User: How can an antibody grip a mostly helical surface where charged side chains lie right beside small nonpolar patches? My target is an EthD domain-containing protein from Sphingobium.

Target: MFKLIGLLKKRGDVDFEYFKDYYENKHAPYASEVLPVGRDYRRNYVKRLRVNGVEVDDAFEYDVVTEMWFDDEAGYEKFAAAMANDEIRRNIISDEEKFLDRSKSVIMIVEECGSK

Starting antibody Fv: VH: DVQLQESGPSLVKPSQTLSLTCSVTGDSSTRAPWSWIRKFPGNRLEYMGFVHDEELTNYNPSLKSRISITRDTSKNQYYLDLNSVTTEDTATYYCANRRGAYWGQGTLVTVSA VL: DIVLTQSPATLSVTPGNSVSLSCRASQSVFLFLHWYQQKSHESPRLLIKYADELESGIPSRFSGSGSGTDFTLSINSVETEDFGMYFCQQIFGLLLTFGGGTKLEIK

Computed backbone of the complex, before any changes:
Amino acid sequence: MFKLIGLLKKRGDVDFEYFKDYYENKHAPYASEVLPVGRDYRRNYVKRLRVNGVEVDDAFEYDVVTEMWFDDEAGYEKFAAAMANDEIRRNIISDEEKFLDRSKSVIMIVEECGSK
Amino acid sequence: DVQLQESGPSLVKPSQTLSLTCSVTGDSSTRAPWSWIRKFPGNRLEYMGFVHDEELTNYNPSLKSRISITRDTSKNQYYLDLNSVTTEDTATYYCANRRGAYWGQGTLVTVSA
Amino acid sequence: DIVLTQSPATLSVTPGNSVSLSCRASQSVFLFLHWYQQKSHESPRLLIKYADELESGIPSRFSGSGSGTDFTLSINSVETEDFGMYFCQQIFGLLLTFGGGTKLEIK
Repeated sequence: MFKLIGLLKKRGDVDFEYFKDYYENKHAPYASEVLPVGRDYRRNYVKRLRVNGVEVDDAFEYDVVTEMWFDDEAGYEKFAAAMANDEIRRNIISDEEKFLDRSKSVIMIVEECGSK
Repeated sequence: DVQLQESGPSLVKPSQTLSLTCSVTGDSSTRAPWSWIRKFPGNRLEYMGFVHDEELTNYNPSLKSRISITRDTSKNQYYLDLNSVTTEDTATYYCANRRGAYWGQGTLVTVSA
Repeated sequence: DIVLTQSPATLSVTPGNSVSLSCRASQSVFLFLHWYQQKSHESPRLLIKYADELESGIPSRFSGSGSGTDFTLSINSVETEDFGMYFCQQIFGLLLTFGGGTKLEIK
């Protein structure tokens, strides 16, 4: 399993309800249509945060943790090739700018290690 | 499951506007951007375009001056308007998603005097 | 525009035999090539996505291969329900284009 993880920040001028509604109902369906987003495409919205065993407000600087699951690196390379297409990339970025603060958002490729 | 159905006139006169409706039902009916595709006599398929929102549309450049694709999410309907038609616009018109997993049944539109 | 050329235009085959259909692109589309089947009076049906990925619900006798400019759809042991038109489609850019089709018919 090859995973892409996005730590994404909402725009400061929109509320969380708008952010989640746009992502779930407009952006994610669009992205799923124009990009090979892998076997699974998940958005994990933070409900509660604990730091040093204490529940806190506003401690985490990101609003959603996004995952794309690929069977292997070849699946990810298809995604990367789609994002390298200038027309597709510009349209994806333009749509993200309607709800995301891209300058404060991070994309990671991770090595997943699991337990039994 | 997602279901798509095209509707509209089967005959249009030259120079008029061809107007079609795609009605979408099912689990994800309001979420995916839907596209229009047509099949000419002789089995040639042409992608016409889609709409995502007012600022993010994609039209085939050969149709850019004549085409408008709009949507009404409250009715789960997508609309195709093709202006100034000629007999060369005679085709079967489909709505479909860009990935091609879902297609309507298609509607034949004949442009004839 | 990216032009897709399918060959042959018509392919006659006896059921039980295997066939390969060709699609060539005028420029590289990398892996962004889909294959569709269309039977008479039906809508197109997606078979293969991204050159080699079998669409859910499609029989395993269908397979795709290729990258760049040369692509192949293979049907192992053709069945009577497989006769009809086959189209390739590139999805590399926002302007999607289709091949002219291959008609698969009974020999």

Advisor: It has to cover the nonpolar patches while leaving charged groups with either water or a polar partner. All structures and outcomes here are a structural model's predictions, plausible but untested by experiment. Numbering runs sequentially along each chain.

User: What does heavy-chain P33V with light-chain Y50W do?

Advisor: The modelled interaction gets much weaker. Heavy-chain Pro33 in CDR-H1 rests against target Pro29, Tyr30 and Glu33, while light-chain Tyr50 in CDR-L2 meets target Pro36 and Lys78. The mutant has no reliable placement, so its contacts are unknown.

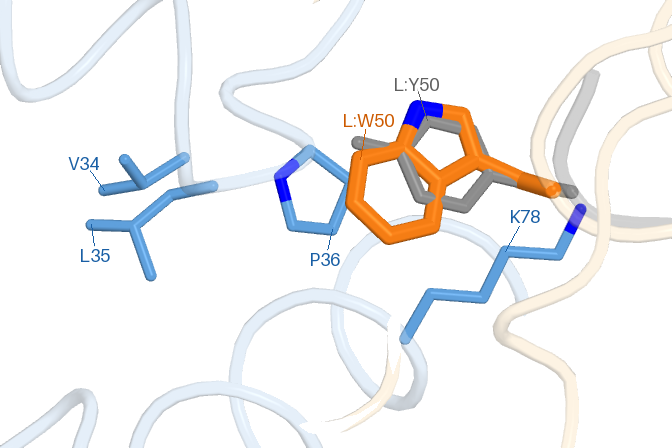
Light-chain Y50W, old side chain gray and new orange, with target Pro36 and Lys78 in blue. These views use one predicted model apiece and draw its polar contacts as dashes; the discussion ignores those that don't recur across predictions.

User: And light-chain Y50W/L96R?

Advisor: This pair is expected to hurt badly. Light-chain Leu96 in CDR-L3 has no lasting target contact. Arginine might disturb chain pairing, or tryptophan might crowd target Pro36, but no dependable complex emerges to show either.

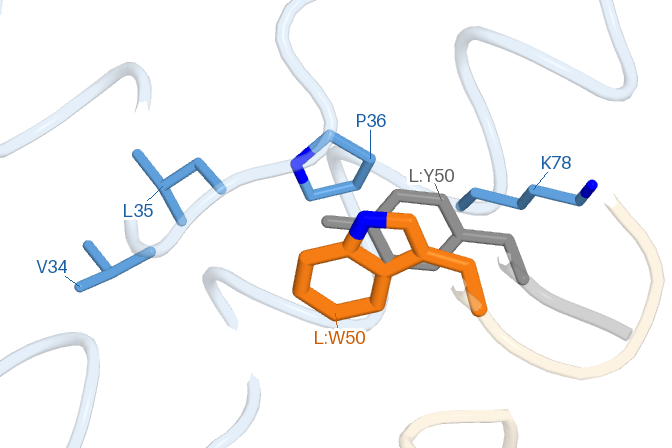
Light-chain Y50W beside target Val34, Leu35, Pro36 and Lys78.

User: What about heavy-chain P33V alone?

Advisor: It makes the modelled interaction far weaker and leaves the antibody's position uncertain. In this baseline, proline's rigid ring may shape the loop against target Tyr30 and Glu33.

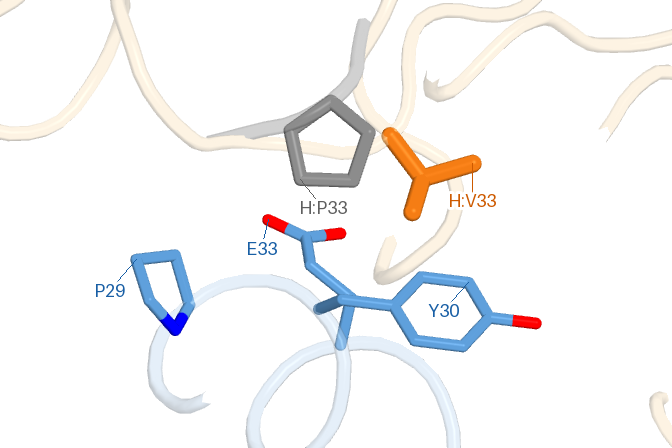
Heavy-chain P33V with target Pro29, Tyr30 and Glu33.

User: How does light-chain Y50W/L94N/L96R fare?

Advisor: It is expected to hurt greatly, so the start remains the baseline. Light-chain Leu94 in CDR-L3 originally lies against target Glu87. The mutant cannot be placed with confidence, and no single swap can be blamed.

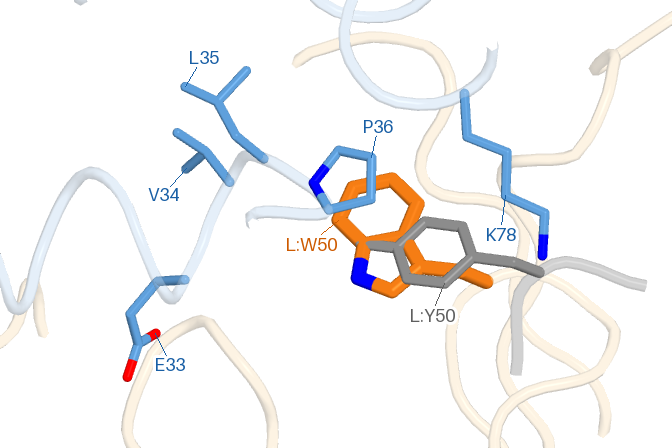
Light-chain Y50W near target Glu33, Pro36 and Lys78.

User: What happens with heavy-chain R99Q?

Advisor: The modelled interaction gets stronger, and this mutant becomes the baseline. Arg99 in CDR-H3 presses against target Glu33 and hydrogen-bonds to it through the antibody backbone. Glutamine keeps both contacts and adds a bond to that glutamate's backbone, suggesting that a shorter, neutral amide fits better. Nearby, heavy-chain Ala32 gains contact with target Glu33, while heavy-chain Arg31 leaves target Pro29.

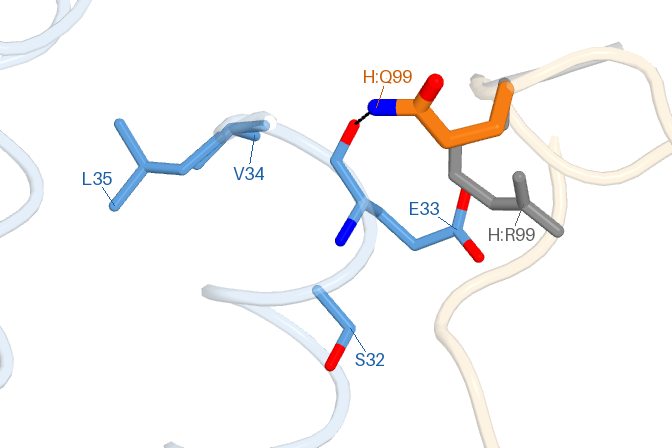
Heavy-chain R99Q with target Ser32, Glu33 and Val34.

User: And light-chain F92Y/L94N?

Advisor: Together they are expected to hurt, and neither is kept. In CDR-L3, Tyr92 retains phenylalanine's backbone hydrogen bond to target Asn85 and adds packing there. Light-chain Asn94 gains a backbone bond to target Glu87 but loses the contact leucine has with target Ile88 in this baseline. Heavy-chain Leu56 also leaves target Asn91 and Asp95.

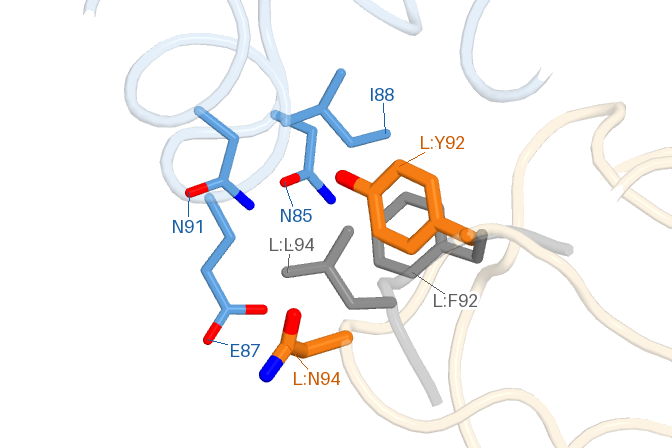
Light-chain F92Y/L94N with target Asn85, Glu87, Ile88 and Asn91.

User: How does heavy-chain Q99Y turn out?

Advisor: It is expected to hurt severely. Glutamine bonds closely with target Glu33, whereas the tyrosine mutant finds no convincing position. Since flexible arginine also fits here, the trouble may be the rigid ring.

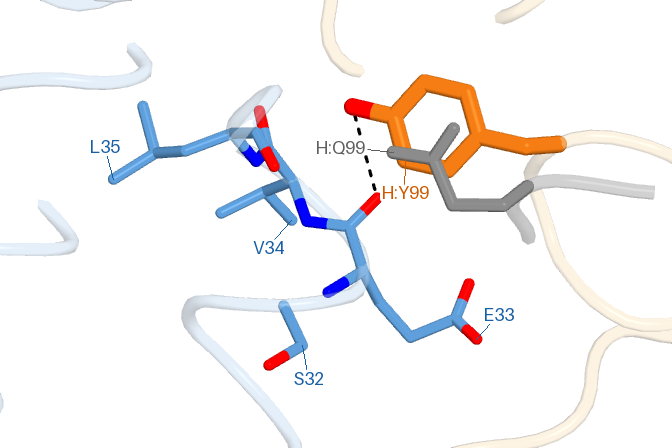
Heavy-chain Q99Y with target Ser32, Glu33 and Val34.

User: What does light-chain L94N do by itself?

Advisor: The modelled interaction gets weaker, so leucine stays. Asparagine still meets target Glu87 but not Ile88. Heavy-chain Leu56 loses target Asp95, though heavy-chain Arg31 regains target Pro29. Leucine's nonpolar branch probably suits the target's isoleucine better than an amide does.

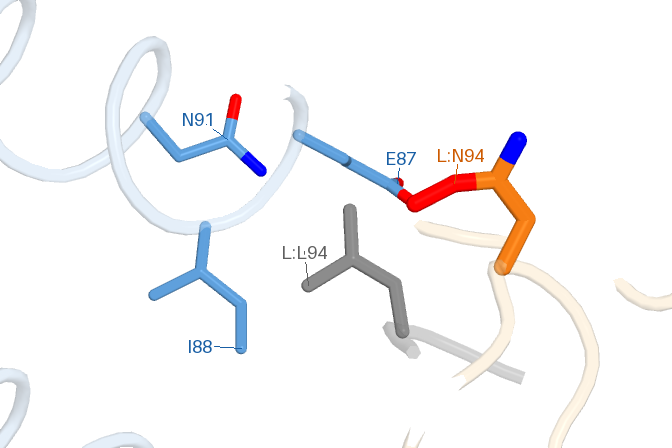
Light-chain L94N with target Glu87, Ile88 and Asn91.

User: What about heavy-chain F50N with light-chain F30L/E53W?

Advisor: A far weaker modelled interaction results, with no trustworthy arrangement. In the baseline, heavy-chain Phe50 in CDR-H2 meets target Tyr30, light-chain Phe30 in CDR-L1 meets target Ala81, and light-chain Glu53 in CDR-L2 forms a salt bridge with target Lys78. Tryptophan cannot supply that charge, though any of the swaps could contribute.

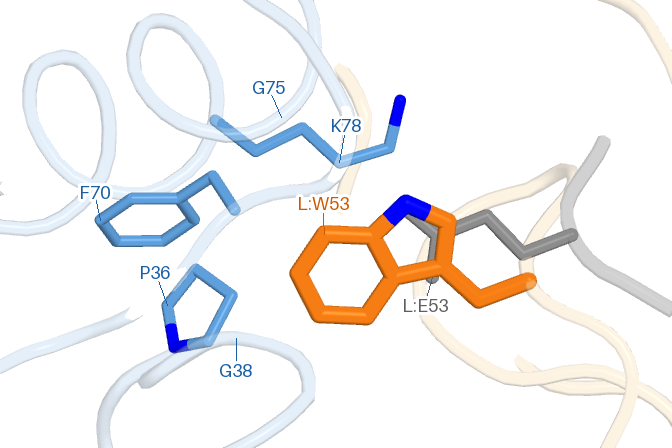
Light-chain E53W with target Pro36, Phe70 and Lys78.

User: And heavy-chain D53V?

Advisor: The modelled interaction is essentially unchanged, and the baseline stays. Asp53 in CDR-H2 pairs with target Lys98 but sits near the like charge of target Asp95. Valine only grazes target Tyr22 and Lys98, while heavy-chain Glu55 comes against that lysine. Lost attraction and relieved repulsion may cancel.

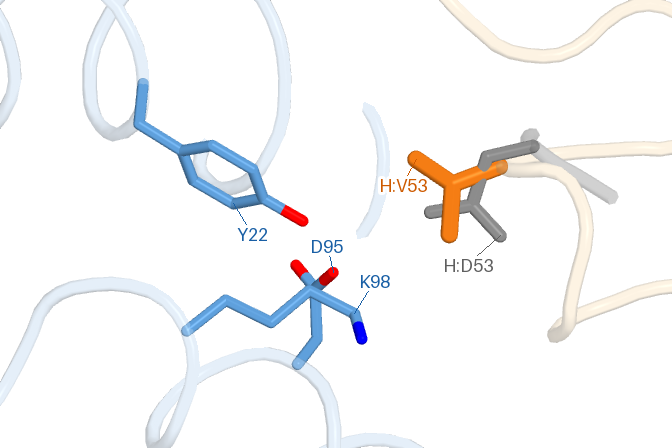
Heavy-chain D53V with target Tyr22, Asp95 and Lys98.

User: How does light-chain Y50W/L96R fare on this baseline?

Advisor: Again it is expected to hurt badly. No reliable structure shows what replaces tyrosine's packing against target Pro36 and Lys78.

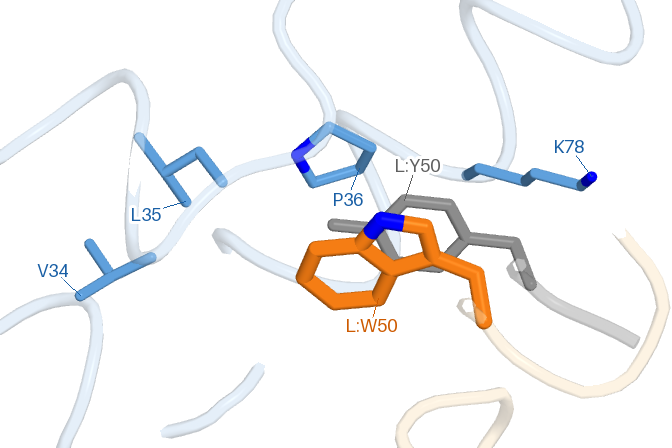
Light-chain Y50W near target Leu35, Pro36 and Lys78.

User: And heavy-chain P33V with light-chain Y50W on this baseline?

Advisor: The modelled interaction gets weaker. Valine keeps target Tyr30 and Glu33, and tryptophan keeps target Pro36 and Lys78. Heavy-chain Arg98 loses a hydrogen bond to the backbone of target Glu33, but bonds appear to target Ser32 and Glu87, so the contacts do not clearly explain the decline.

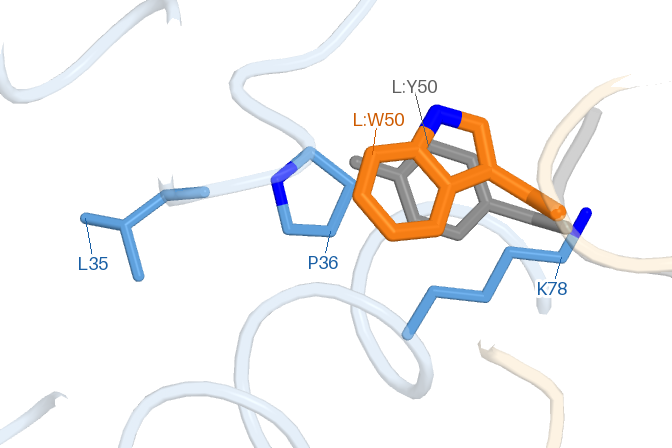
Light-chain Y50W with target Leu35, Pro36 and Lys78.

User: What about heavy-chain A32G with light-chain F30D/G93K?

Advisor: This combination is expected to help and becomes the baseline. Heavy-chain residue 32 in CDR-H1 gives up target Glu33 and merely brushes target Pro29. Light-chain Asp30 has only faint contact with target Ala81, where phenylalanine packs, and light-chain residue 93 in CDR-L3 shifts from grazing target Asn85 to grazing Glu87. Light-chain Leu94 gains a backbone hydrogen bond to target Glu87. The loops may settle better, but no swap earns individual credit.

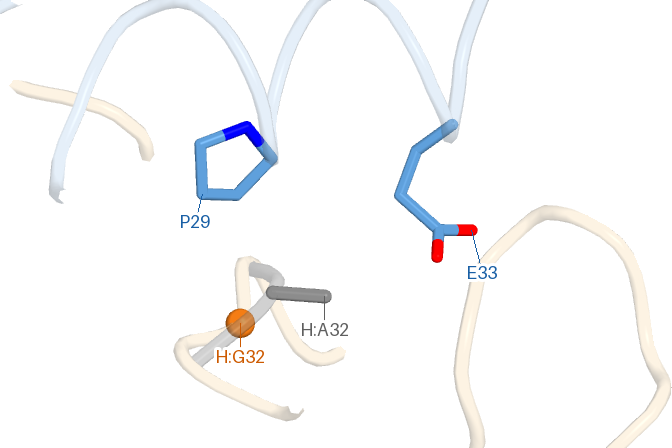
Heavy-chain A32G with target Pro29 and Glu33.

User: And heavy-chain P33V with light-chain L31A?

Advisor: The modelled interaction gets stronger, and both swaps join the baseline. Valine retains target Tyr30 and Glu33, and alanine in CDR-L1 retains target Lys78. That lysine gains packing from light-chain Phe32 and a backbone hydrogen bond from light-chain Tyr50. Heavy-chain His52 trades target Asp95 for a bond to the backbone of target Lys26, and heavy-chain Asp53 loses its salt bridge. Since valine alone is expected to hurt the starting design, its effect probably depends on the surrounding swaps.

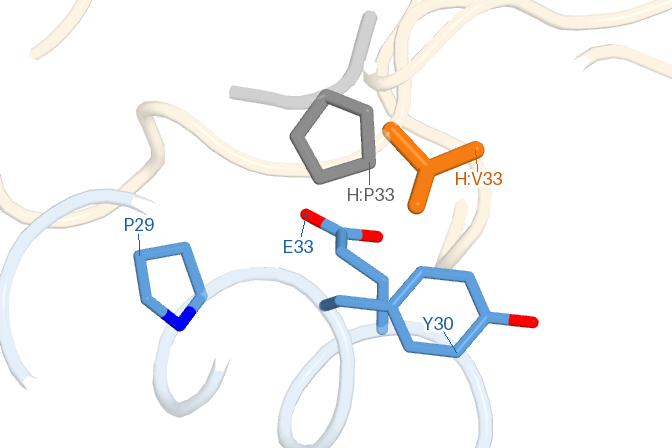
Heavy-chain P33V beside target Pro29, Tyr30 and Glu33.

User: What does light-chain F92Y do alone?

Advisor: The modelled interaction stays about level, so phenylalanine remains. Both residues bond to target Asn85 through their backbone, which needs no ring hydroxyl.

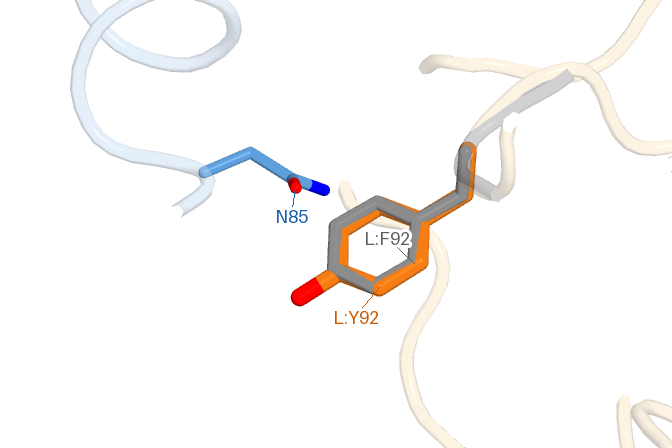
Light-chain F92Y with target Asn85.

User: Which design comes out best?

Advisor: The one with heavy-chain A32G/P33V/R99Q and light-chain F30D/L31A/G93K. Its modelled interaction is far stronger than the start's, with moderate confidence in the interface.

Final design: VH: DVQLQESGPSLVKPSQTLSLTCSVTGDSSTRGVWSWIRKFPGNRLEYMGFVHDEELTNYNPSLKSRISITRDTSKNQYYLDLNSVTTEDTATYYCANRQGAYWGQGTLVTVSA VL: DIVLTQSPATLSVTPGNSVSLSCRASQSVDAFLHWYQQKSHESPRLLIKYADELESGIPSRFSGSGSGTDFTLSINSVETEDFGMYFCQQIFKLLLTFGGGTKLEIK

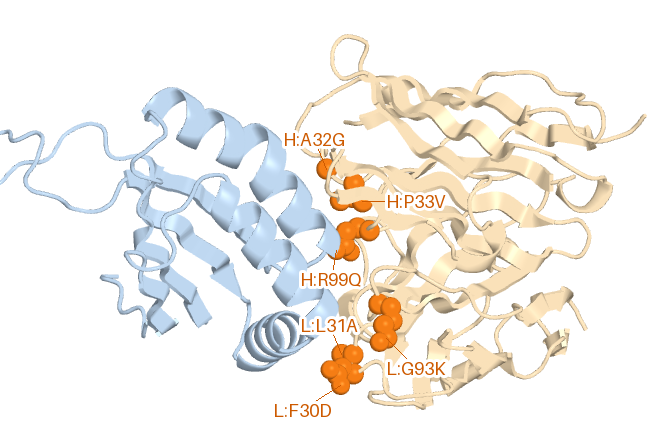
The whole final complex, target pale blue and binder pale orange, with side chains that differ from the start as orange spheres.

User: What does this target want from a binder?

Advisor: The predictions favor hydrogen bonds around target Glu33 from heavy-chain Asn97, Arg98 and Gln99, with an amide preferred at 99. Heavy-chain Val33, His52 and Leu56 cover target Tyr30 with nonpolar or aromatic surface. Target Lys78 suits the rings of light-chain Phe32 and Tyr50 and the acids of light-chain Asp52 and Glu53. The backbones of light-chain Phe92 and Leu94 engage target Asn85 and Glu87.

The predictions disfavor tyrosine at heavy-chain 99 and asparagine at light-chain 94. Every mutant with light-chain Y50W, L96R or E53W is also expected to hurt, though none of these swaps appears alone. Valine at heavy-chain 33 is favored only alongside the other retained swaps.